Sequence variants of a helical minibinder against a Reichenbachiella response regulator

The surface covered by the binder is a mixed one: a target helix that offers greasy side chains and lysines, bordered by loops that add a threonine, a serine, another lysine and a proline. It belongs to a response regulator from Reichenbachiella sp., a member of a family of bacterial signalling proteins. The binder is a 63-residue minibinder that meets this surface with two helices. All structures and outcomes described here are computed, not measured: each complex is predicted and then scored at its interface.

Target sequence: MNQIDHVLLVDDDVPTNFIHEVILKKTNRFKQIGSVLSATEALDYLQVSRPNLIFLDINMPALSGWDFIDQFRSLPLEQKENIVIIMLSTSMDPKDRQRAQICSEIQEFVSKPISVEKVEDILVSHF
Starting binder sequence: SKEREEFTKRMIRTSGQYITDKVQEMVDHPEEVTEEDIAELELLIAIYAMFVRQHVAAARAAQ

Predicted structure:
């Protein structure tokens, strides 16, 4: 069983981040789990850390998950290489799904909350 | 909205499942239970109750 060094949760909803932390801990696949409450905090996090996996909520106040992706594109390669991004949504809106499909930075578009089974599938598919 | 209602239901089911799993682990291996485990369980229960209240309140408002 291979562990992933570092996962980052990005969601403005504190209860959702907590539930996702519980789920990620239950997989026993992550050495470090970080969480932040905004896209701005996520960008700051990338200045000092290199997560291998990001779970990114779409709908956040001020800067959305899409705004995060736009700014992530502008980062130097060494700050963004080898990072898998999974976009999360409360709904599977076809417009959001289509947008995620054409965005090379996003590996999957998944409904919230994520499950242990889905986390395992993501690890198999992308690690 | 209908999408938000379904999300709330999914959060209720998910938190409820992990409460059950956590309790079973603590019952099966009480010697391994830490204060952190107890704190986590308490937070899961609080979150579960919060989502249930939200769902009930939304259902009453729709009448």
């Amino acid at each position: 069983m291979n562990q992933i060094d570092h996962v980052l949760l990005v969601d403005d909803d504190v209860p959702t981040n907590f539930i996702h932390e519980v789920i990620l801990k239950k997989t026993n696949r992550f050495k470090q789990i970080g969480s932040v409450l905004s896209a701005t905090e996520a960008l700051d996090y990338l200045q000092v850390s290199r997560p291998n996996l990001i779970f990114l909520d779409i709908n956040m106040p001020a800067l959305s998950g899409w705004d995060f992706i736009d700014q992530f594109r502008s980062l130097p390669l060494e700050q963004k290489e080898n990072i898998v991004i999974i976009m999360l949504s409360t709904s599977m809106d076809p417009k959001d799904r289509q947008r995620a499909q054409i965005c090379s930075e996003i590996q999957e578009f998944v409904s919230k909350p994520i499950s242990v089974e889905k986390v395992e599938d993501i690890l198999v598919s992308h690690f | 909205s209908k999408e938000r209602e379904e999300f709330t239901k999914r959060m209720i089911r998910t938190s409820g499942q992990y409460i059950t799993d956590k309790v079973q682990e603590m019952v099966d291996h009480p010697e391994e239970v830490t204060e952190e485990d107890i704190a986590e369980l308490e937070l899961l229960i609080a979150i579960y109750a919060m989502f249930v209240r939200q769902h009930v309140a939304a259902a009453r408002a729709a009448q």

On the target, the helical part of the site includes Pro15, Thr16, Phe18, Ile19, Val22, Ile23, Lys25 and Lys26, and the loops contribute Thr90, Ser91, Lys112 and Pro113. In the starting design, binder helix 1 places Phe7 on Thr90, Lys112 and Pro113, Met11 on Thr16, Ile19 and Pro113, and Tyr18 on Val22, Ile23, Lys26 and Val116. Arg10 hydrogen-bonds to the backbone of Thr90 and Lys112. Binder helix 2 sets Leu43, Leu44 and Ile47 against Phe18. This design is the first reference.

The first variant carries the mutations p.Glu25Ala and p.Glu40Lys. It ranks far lower, and the reference stands. In the reference, binder Glu25 forms a salt bridge with target Lys26, while Glu40 pairs with Lys25 and touches Val22. The variant's pose is too uncertain for its contacts to be read. A likely reason is charge: one acid is lost, and the other is replaced by a lysine in a lysine-bearing area.

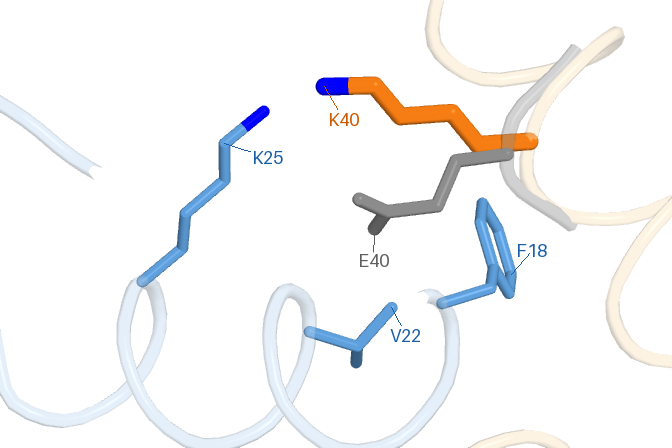
Binder mutation p.Glu40Lys near target Phe18, Val22 and Lys25, with the old side chain in gray, the new one in orange and the target residues in blue. Here and below, any dashes link polar atoms that lie close in one sampled model; the text counts only contacts that most of the models share.

The next variant combines p.Met50Ala and p.Phe51Met, both on helix 2. The modelled interface deteriorates, though less drastically, and neither mutation is kept. Met50 and Phe51 both rest on target Pro15 in the reference. Ala50 has no lasting contact, Met51 turns up against Ile19 instead, and the unchanged Ile47 loses its own contact with Ile19. The smaller side chain at 50 probably leaves Pro15 less well covered.

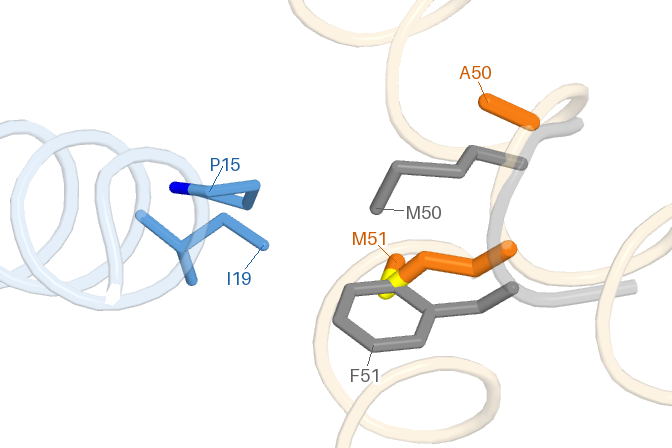
Binder mutations p.Phe51Met and p.Met50Ala near target Pro15 and Ile19.

Four mutations come together in the following variant: p.Phe7Tyr, p.Asp21Glu, p.Glu40Gln and p.Ile47Lys. Predicted binding is severely reduced, so the reference is unchanged. Phe7 covers Thr90, Lys112 and Pro113; Asp21 only grazes Lys26; Glu40 pairs with Lys25; and Ile47 lies on Pro15, Phe18 and Ile19. No new contacts can be assigned with confidence. A charged lysine facing that greasy patch from position 47 is a plausible cause, but the four effects cannot be separated.

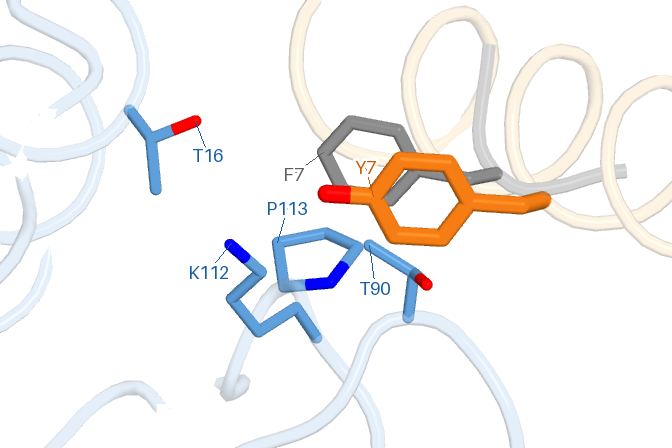
Binder mutation p.Phe7Tyr near target Thr16, Thr90, Lys112 and Pro113, with the variant laid onto the earlier design's pose.

A variant with p.Phe7Trp and p.Glu25Leu is predicted to impair binding strongly, and it is set aside. Trp7 still touches Thr90 and Lys112 but no longer Pro113, and Leu25 makes no stable contact where Glu25 had bridged to Lys26. Leucine cannot replace a charge pair, which may account for part of the loss; the bulkier ring at position 7 may also fit less well.

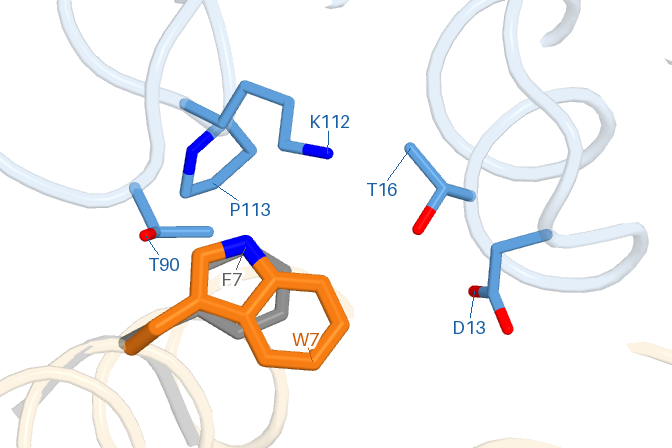
Binder mutation p.Phe7Trp near target Asp13, Thr16, Thr90, Lys112 and Pro113.

Another four-part variant joins p.Phe7Tyr, p.Met11Arg, p.Ile47Met and p.Phe51Met. It ranks far below the reference, which is retained. Met11 had covered Thr16, Ile19 and Pro113, and Ile47 and Phe51 had lain on Pro15, among other residues. The new pose is not reliable enough to show what replaces these contacts. Arginine at position 11 would bring charge to a largely nonpolar contact, a probable but unisolated contributor.

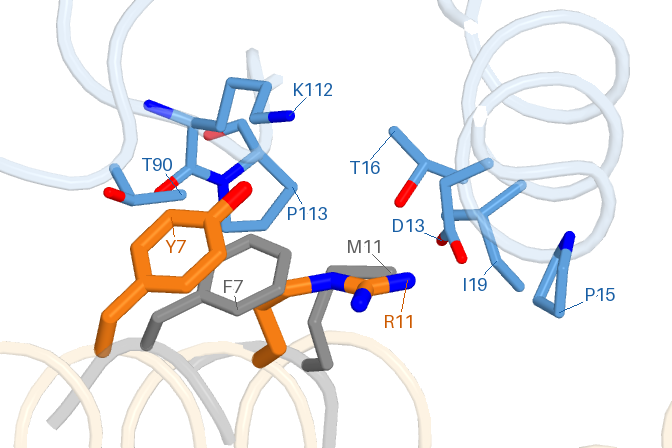
Binder mutations p.Phe7Tyr and p.Met11Arg near target Asp13, Pro15, Thr16, Ile19, Thr90, Lys112 and Pro113, with the variant laid onto the earlier design's pose.

With p.Phe7His and p.Leu43Phe, the modelled interface deteriorates greatly, and both mutations are dropped. His7 keeps Thr90 and Lys112 but loses Pro113, whereas Phe43 stays on target Phe18 just as Leu43 did. Histidine is smaller and more polar than phenylalanine, so it may cover the proline less well, although the change at 43 could also play a part.

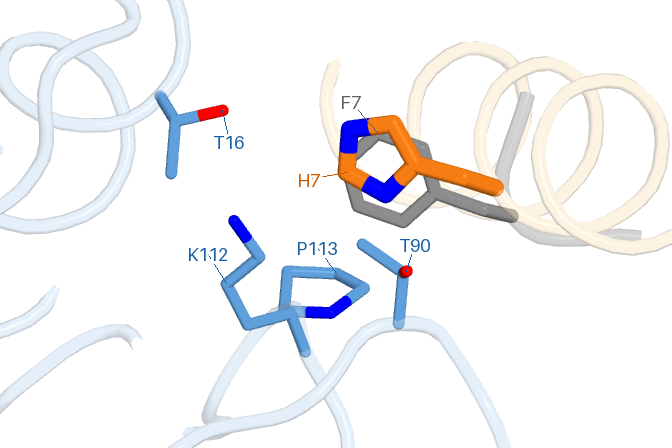
Binder mutation p.Phe7His near target Thr16, Thr90, Lys112 and Pro113.

The pair p.Ser15Met and p.Glu25Asp also sharply reduces predicted binding, leaving the reference in place. Ser15 has only a marginal contact with Ile19, and Met15 makes a fuller one. Asp25, however, no longer holds the salt bridge to Lys26, perhaps because its side chain is shorter. The added greasy contact does not offset whatever is lost.

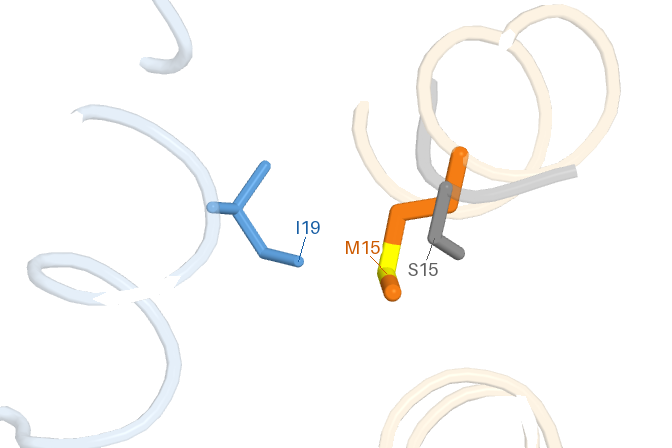
Binder mutation p.Ser15Met near target Ile19.

Next come p.Glu31Leu, in the loop between the binder helices, and p.Leu43Ile on helix 2. Together they improve the modelled interface, and both are carried forward. Residue 31 has no stable target contact before or after. Ile43 remains on Phe18, as Leu43 was, and Tyr18 loses its contact with Val22. These contacts do not explain the gain.

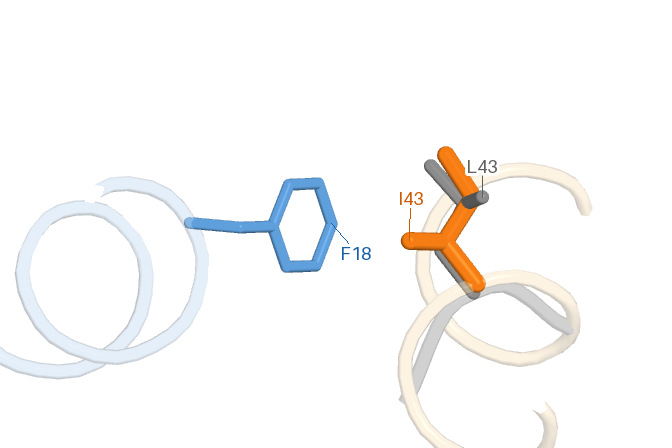
Binder mutation p.Leu43Ile near target Phe18.

On this new reference, p.Phe7Leu is tested with p.Phe51Leu. The variant ranks far lower and is not adopted. Phe7 had rested on Thr90, Lys112 and Pro113, and Phe51 on Pro15; the variant's own contacts are too uncertain to describe. Both mutations remove an aromatic ring, which may weaken the fit, but their shares are unknown.

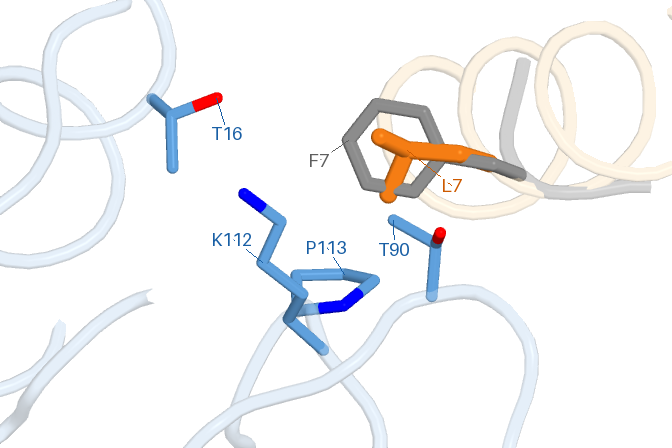
Binder mutation p.Phe7Leu near target Thr16, Thr90, Lys112 and Pro113.

The variant with p.Met26Ile and p.Phe51His is predicted to improve binding, and it becomes the reference. Residue 26 has no stable target contact in either form, and His51 merely brushes Pro15, where Phe51 had lain more fully. Elsewhere, Met11 exchanges Ile19 for Pro15, Tyr18 regains Val22, and Asp21 now lies against Lys26. The improvement may come from these shifts on helix 1, since the contact at 51 itself weakens.

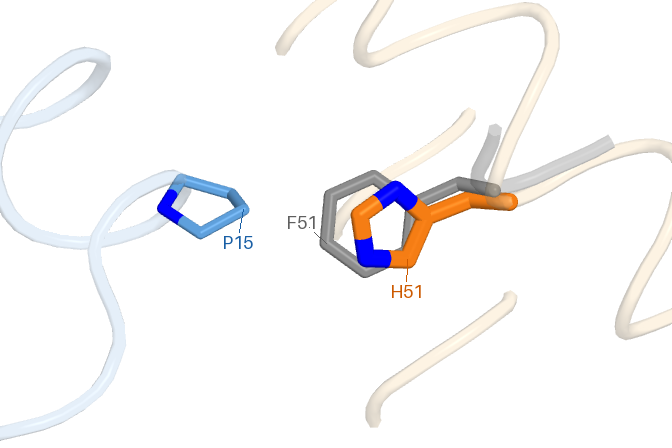
Binder mutation p.Phe51His near target Pro15.

Two positions change in the following variant, p.Met11Leu and p.Glu40Tyr. Predicted binding is much reduced, and the reference holds. Met11 now covers Pro15 and Pro113, while Glu40 touches Phe18 and Val22. No dependable pose shows what Leu11 and Tyr40 do. Tyrosine lacks the negative charge that suits the nearby Lys25, which offers one possible reason.

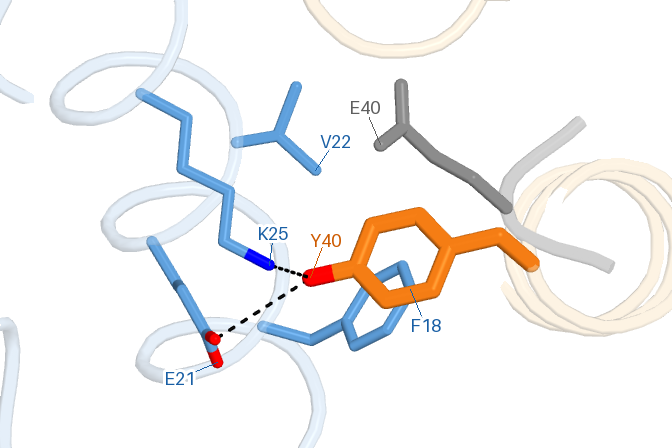
Binder mutation p.Glu40Tyr near target Phe18, Glu21, Val22 and Lys25.

The same two positions are altered again, this time as p.Met11Gln and p.Glu40Leu. The outcome is again a far lower rank, and neither mutation is kept. The starting contacts are those just described, and the new ones cannot be trusted. Glutamine is more polar than the methionine it replaces against two prolines, and leucine again removes the acid at 40; either could contribute.

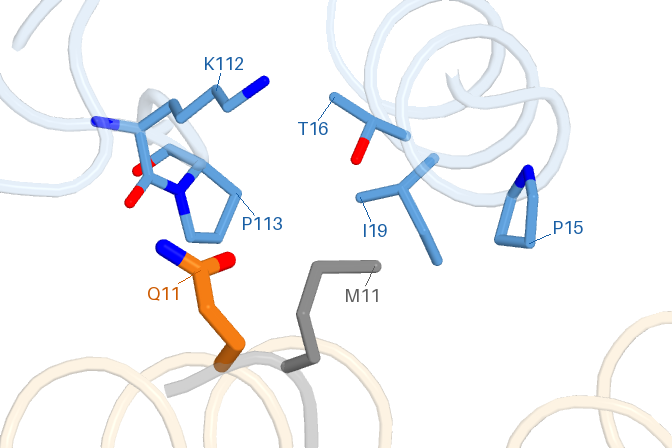
Binder mutation p.Met11Gln near target Pro15, Thr16, Ile19, Lys112 and Pro113, with the variant laid onto the earlier design's pose.

In the next variant, p.Phe7Tyr is paired with p.Leu44Met. The modelled interface is plainly worse, and the reference does not change. At the mutated positions this looks surprising: Tyr7 keeps all of Phe7's contacts and adds a hydrogen bond to Thr16, while Met44 extends from Phe18 to Ile19 and Val22. Yet Tyr18 loses Ile23 and Lys26, and Asp21 loses Lys26. Those losses further along helix 1 may outweigh the local gains.

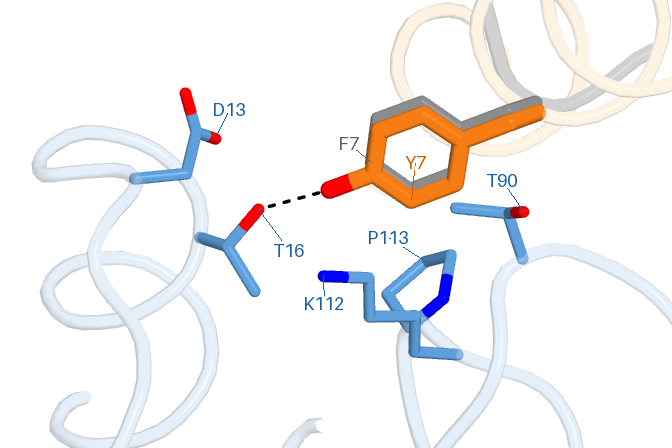
Binder mutation p.Phe7Tyr near target Asp13, Thr16, Thr90, Lys112 and Pro113.

A broader variant brings in p.Gly16Lys, p.Tyr18Leu, p.Ile43Arg and p.Tyr48Phe. It ranks higher, and all four mutations enter the reference. Leu18 covers Ile19, Val22, Ile23 and Lys26, giving up Tyr18's contact with Val116 but gaining Ile19. Arg43 still lies on Phe18, and residues 16 and 48 have no stable target contact before or after. Some contacts to Lys26 from Asp21 and Glu25 weaken. Leucine suits the greasy part of this surface, a possible source of the gain, though no mutation is isolated.

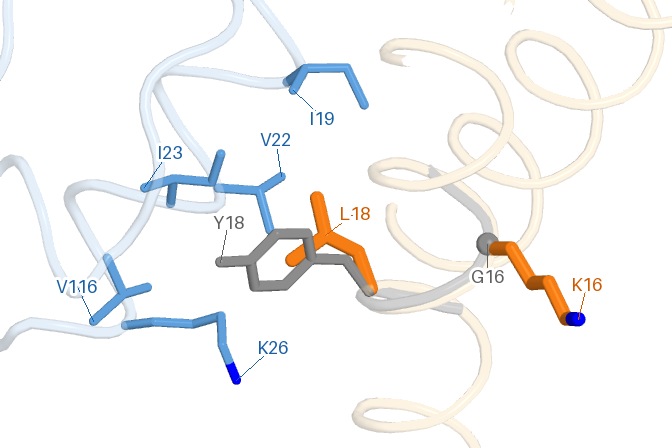
Binder mutations p.Tyr18Leu and p.Gly16Lys near target Ile19, Val22, Ile23, Lys26 and Val116.

Against that reference stands a variant with p.Leu31Arg, p.Glu40Met, p.Arg43Leu and p.His51Phe. Predicted binding falls steeply, and the mutations are discarded. The binder adopts a different pose: Met40 moves from Val22 to Ile23, Pro113 and Ser115, Leu43 leaves Phe18 for Ile23 and Lys26, and Phe51 sits on Phe18. Swapping charged residues for greasy ones at 40 and 43 may favor this other arrangement.

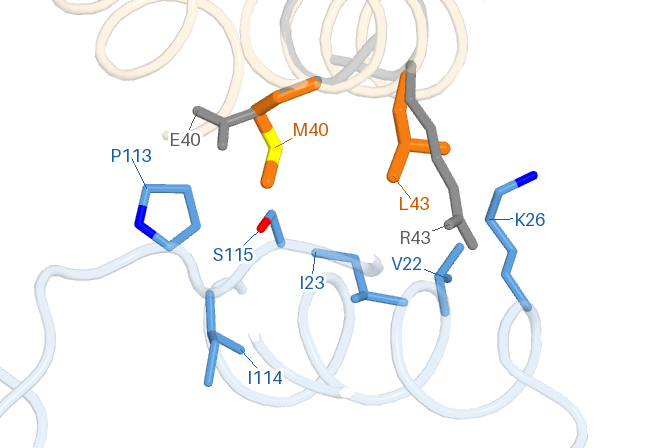
Binder mutations p.Glu40Met and p.Arg43Leu near target Val22, Ile23, Lys26, Pro113, Ile114 and Ser115, with the old binder laid onto the new pose.

The variant with p.Ser15Thr and p.Leu18Phe is likewise predicted to impair binding strongly, so Ser15 and Leu18 remain. Thr15 gains a fuller contact with Ile19, Phe18 of the binder touches the same four target residues as Leu18, and Met11 returns to Ile19. Only Thr14's contact with Pro113 disappears. The contact changes are too small to explain so large a drop.

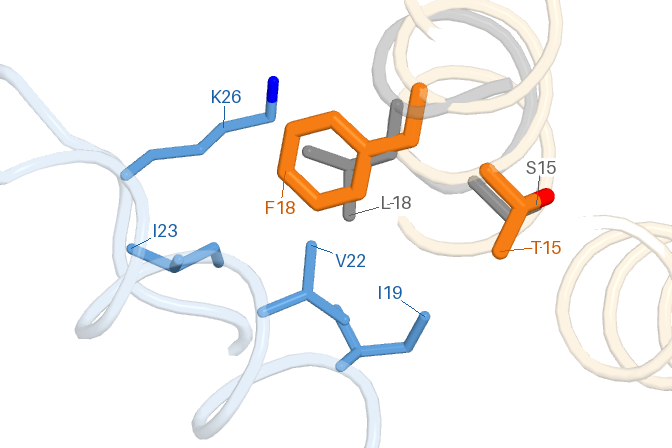
Binder mutations p.Leu18Phe and p.Ser15Thr near target Ile19, Val22, Ile23 and Lys26.

The last variant places p.Leu18Lys alongside p.Glu25His. It ranks far lower, and the reference is kept. Leu18 covers Ile19, Val22, Ile23 and Lys26, while Glu25 only skims Lys26. The new pose is unreliable, but a lysine at 18 would set a positive charge among greasy residues and close to Lys26, a probable reason for the decline.

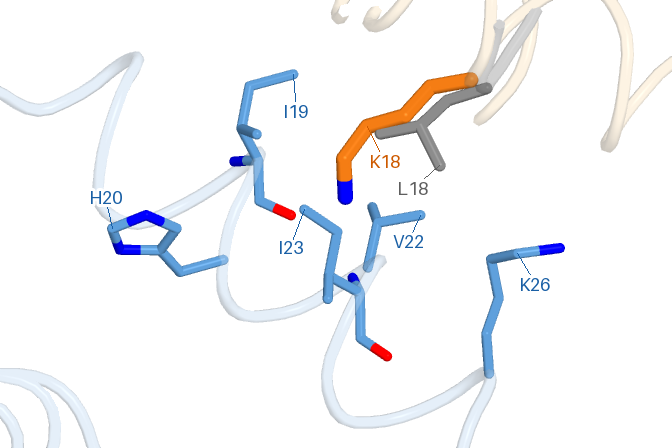
Binder mutation p.Leu18Lys near target Ile19, His20, Val22, Ile23 and Lys26, with the variant laid onto the earlier design's pose.

The best design is therefore the variant that introduced Lys16, Leu18, Arg43 and Phe48, on top of the earlier Ile26, Leu31 and His51. It ranks far higher than the starting design, with a confidently predicted interface.

Final binder sequence: SKEREEFTKRMIRTSKQLITDKVQEIVDHPLEVTEEDIAELERLIAIFAMHVRQHVAAARAAQ

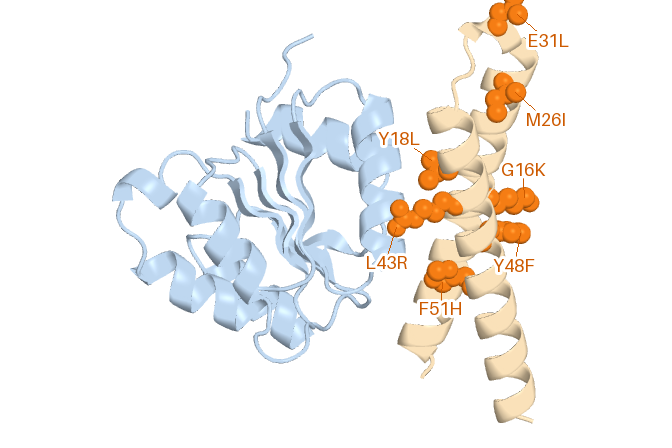
The whole final complex, with the target in pale blue, the binder in pale orange and the side chains that differ from the start as orange spheres.

Taken together, the predictions favor a binder that matches greasy side chains to the target's nonpolar patches and acids to its lysines. At binder position 7, phenylalanine on Thr90, Lys112 and Pro113 is preferred: tyrosine, tryptophan, histidine and leucine all appear in lower-ranked variants, always with other mutations. Position 11 favors methionine against Pro113, with leucine, glutamine and arginine faring worse in combination. Position 18 needs a nonpolar surface over Ile19, Val22, Ile23 and Lys26; leucine is present in the best design, while phenylalanine and lysine accompany large losses. Ile47, on Pro15, Phe18 and Ile19, is also best left greasy, and lysine there looks a poor choice.

Near Lys25 and Lys26, acids are the safer option. Every replacement of Glu40 accompanies a decline, whether basic, polar or greasy. The same holds for Glu25, but the final design no longer shows its salt bridge; there, Asp21 pairs with Lys26 and Glu36 with Lys25. Position 43 is more tolerant, since leucine, isoleucine and arginine can all rest on Phe18. At position 51, histidine belongs to the best design despite its weak contact. Several retained mutations touch nothing on the target, and their value remains unexplained. The main things to avoid are added positive charge beside the lysines, charge facing the greasy patch, and the assumption that more contacts mean a better predicted interface.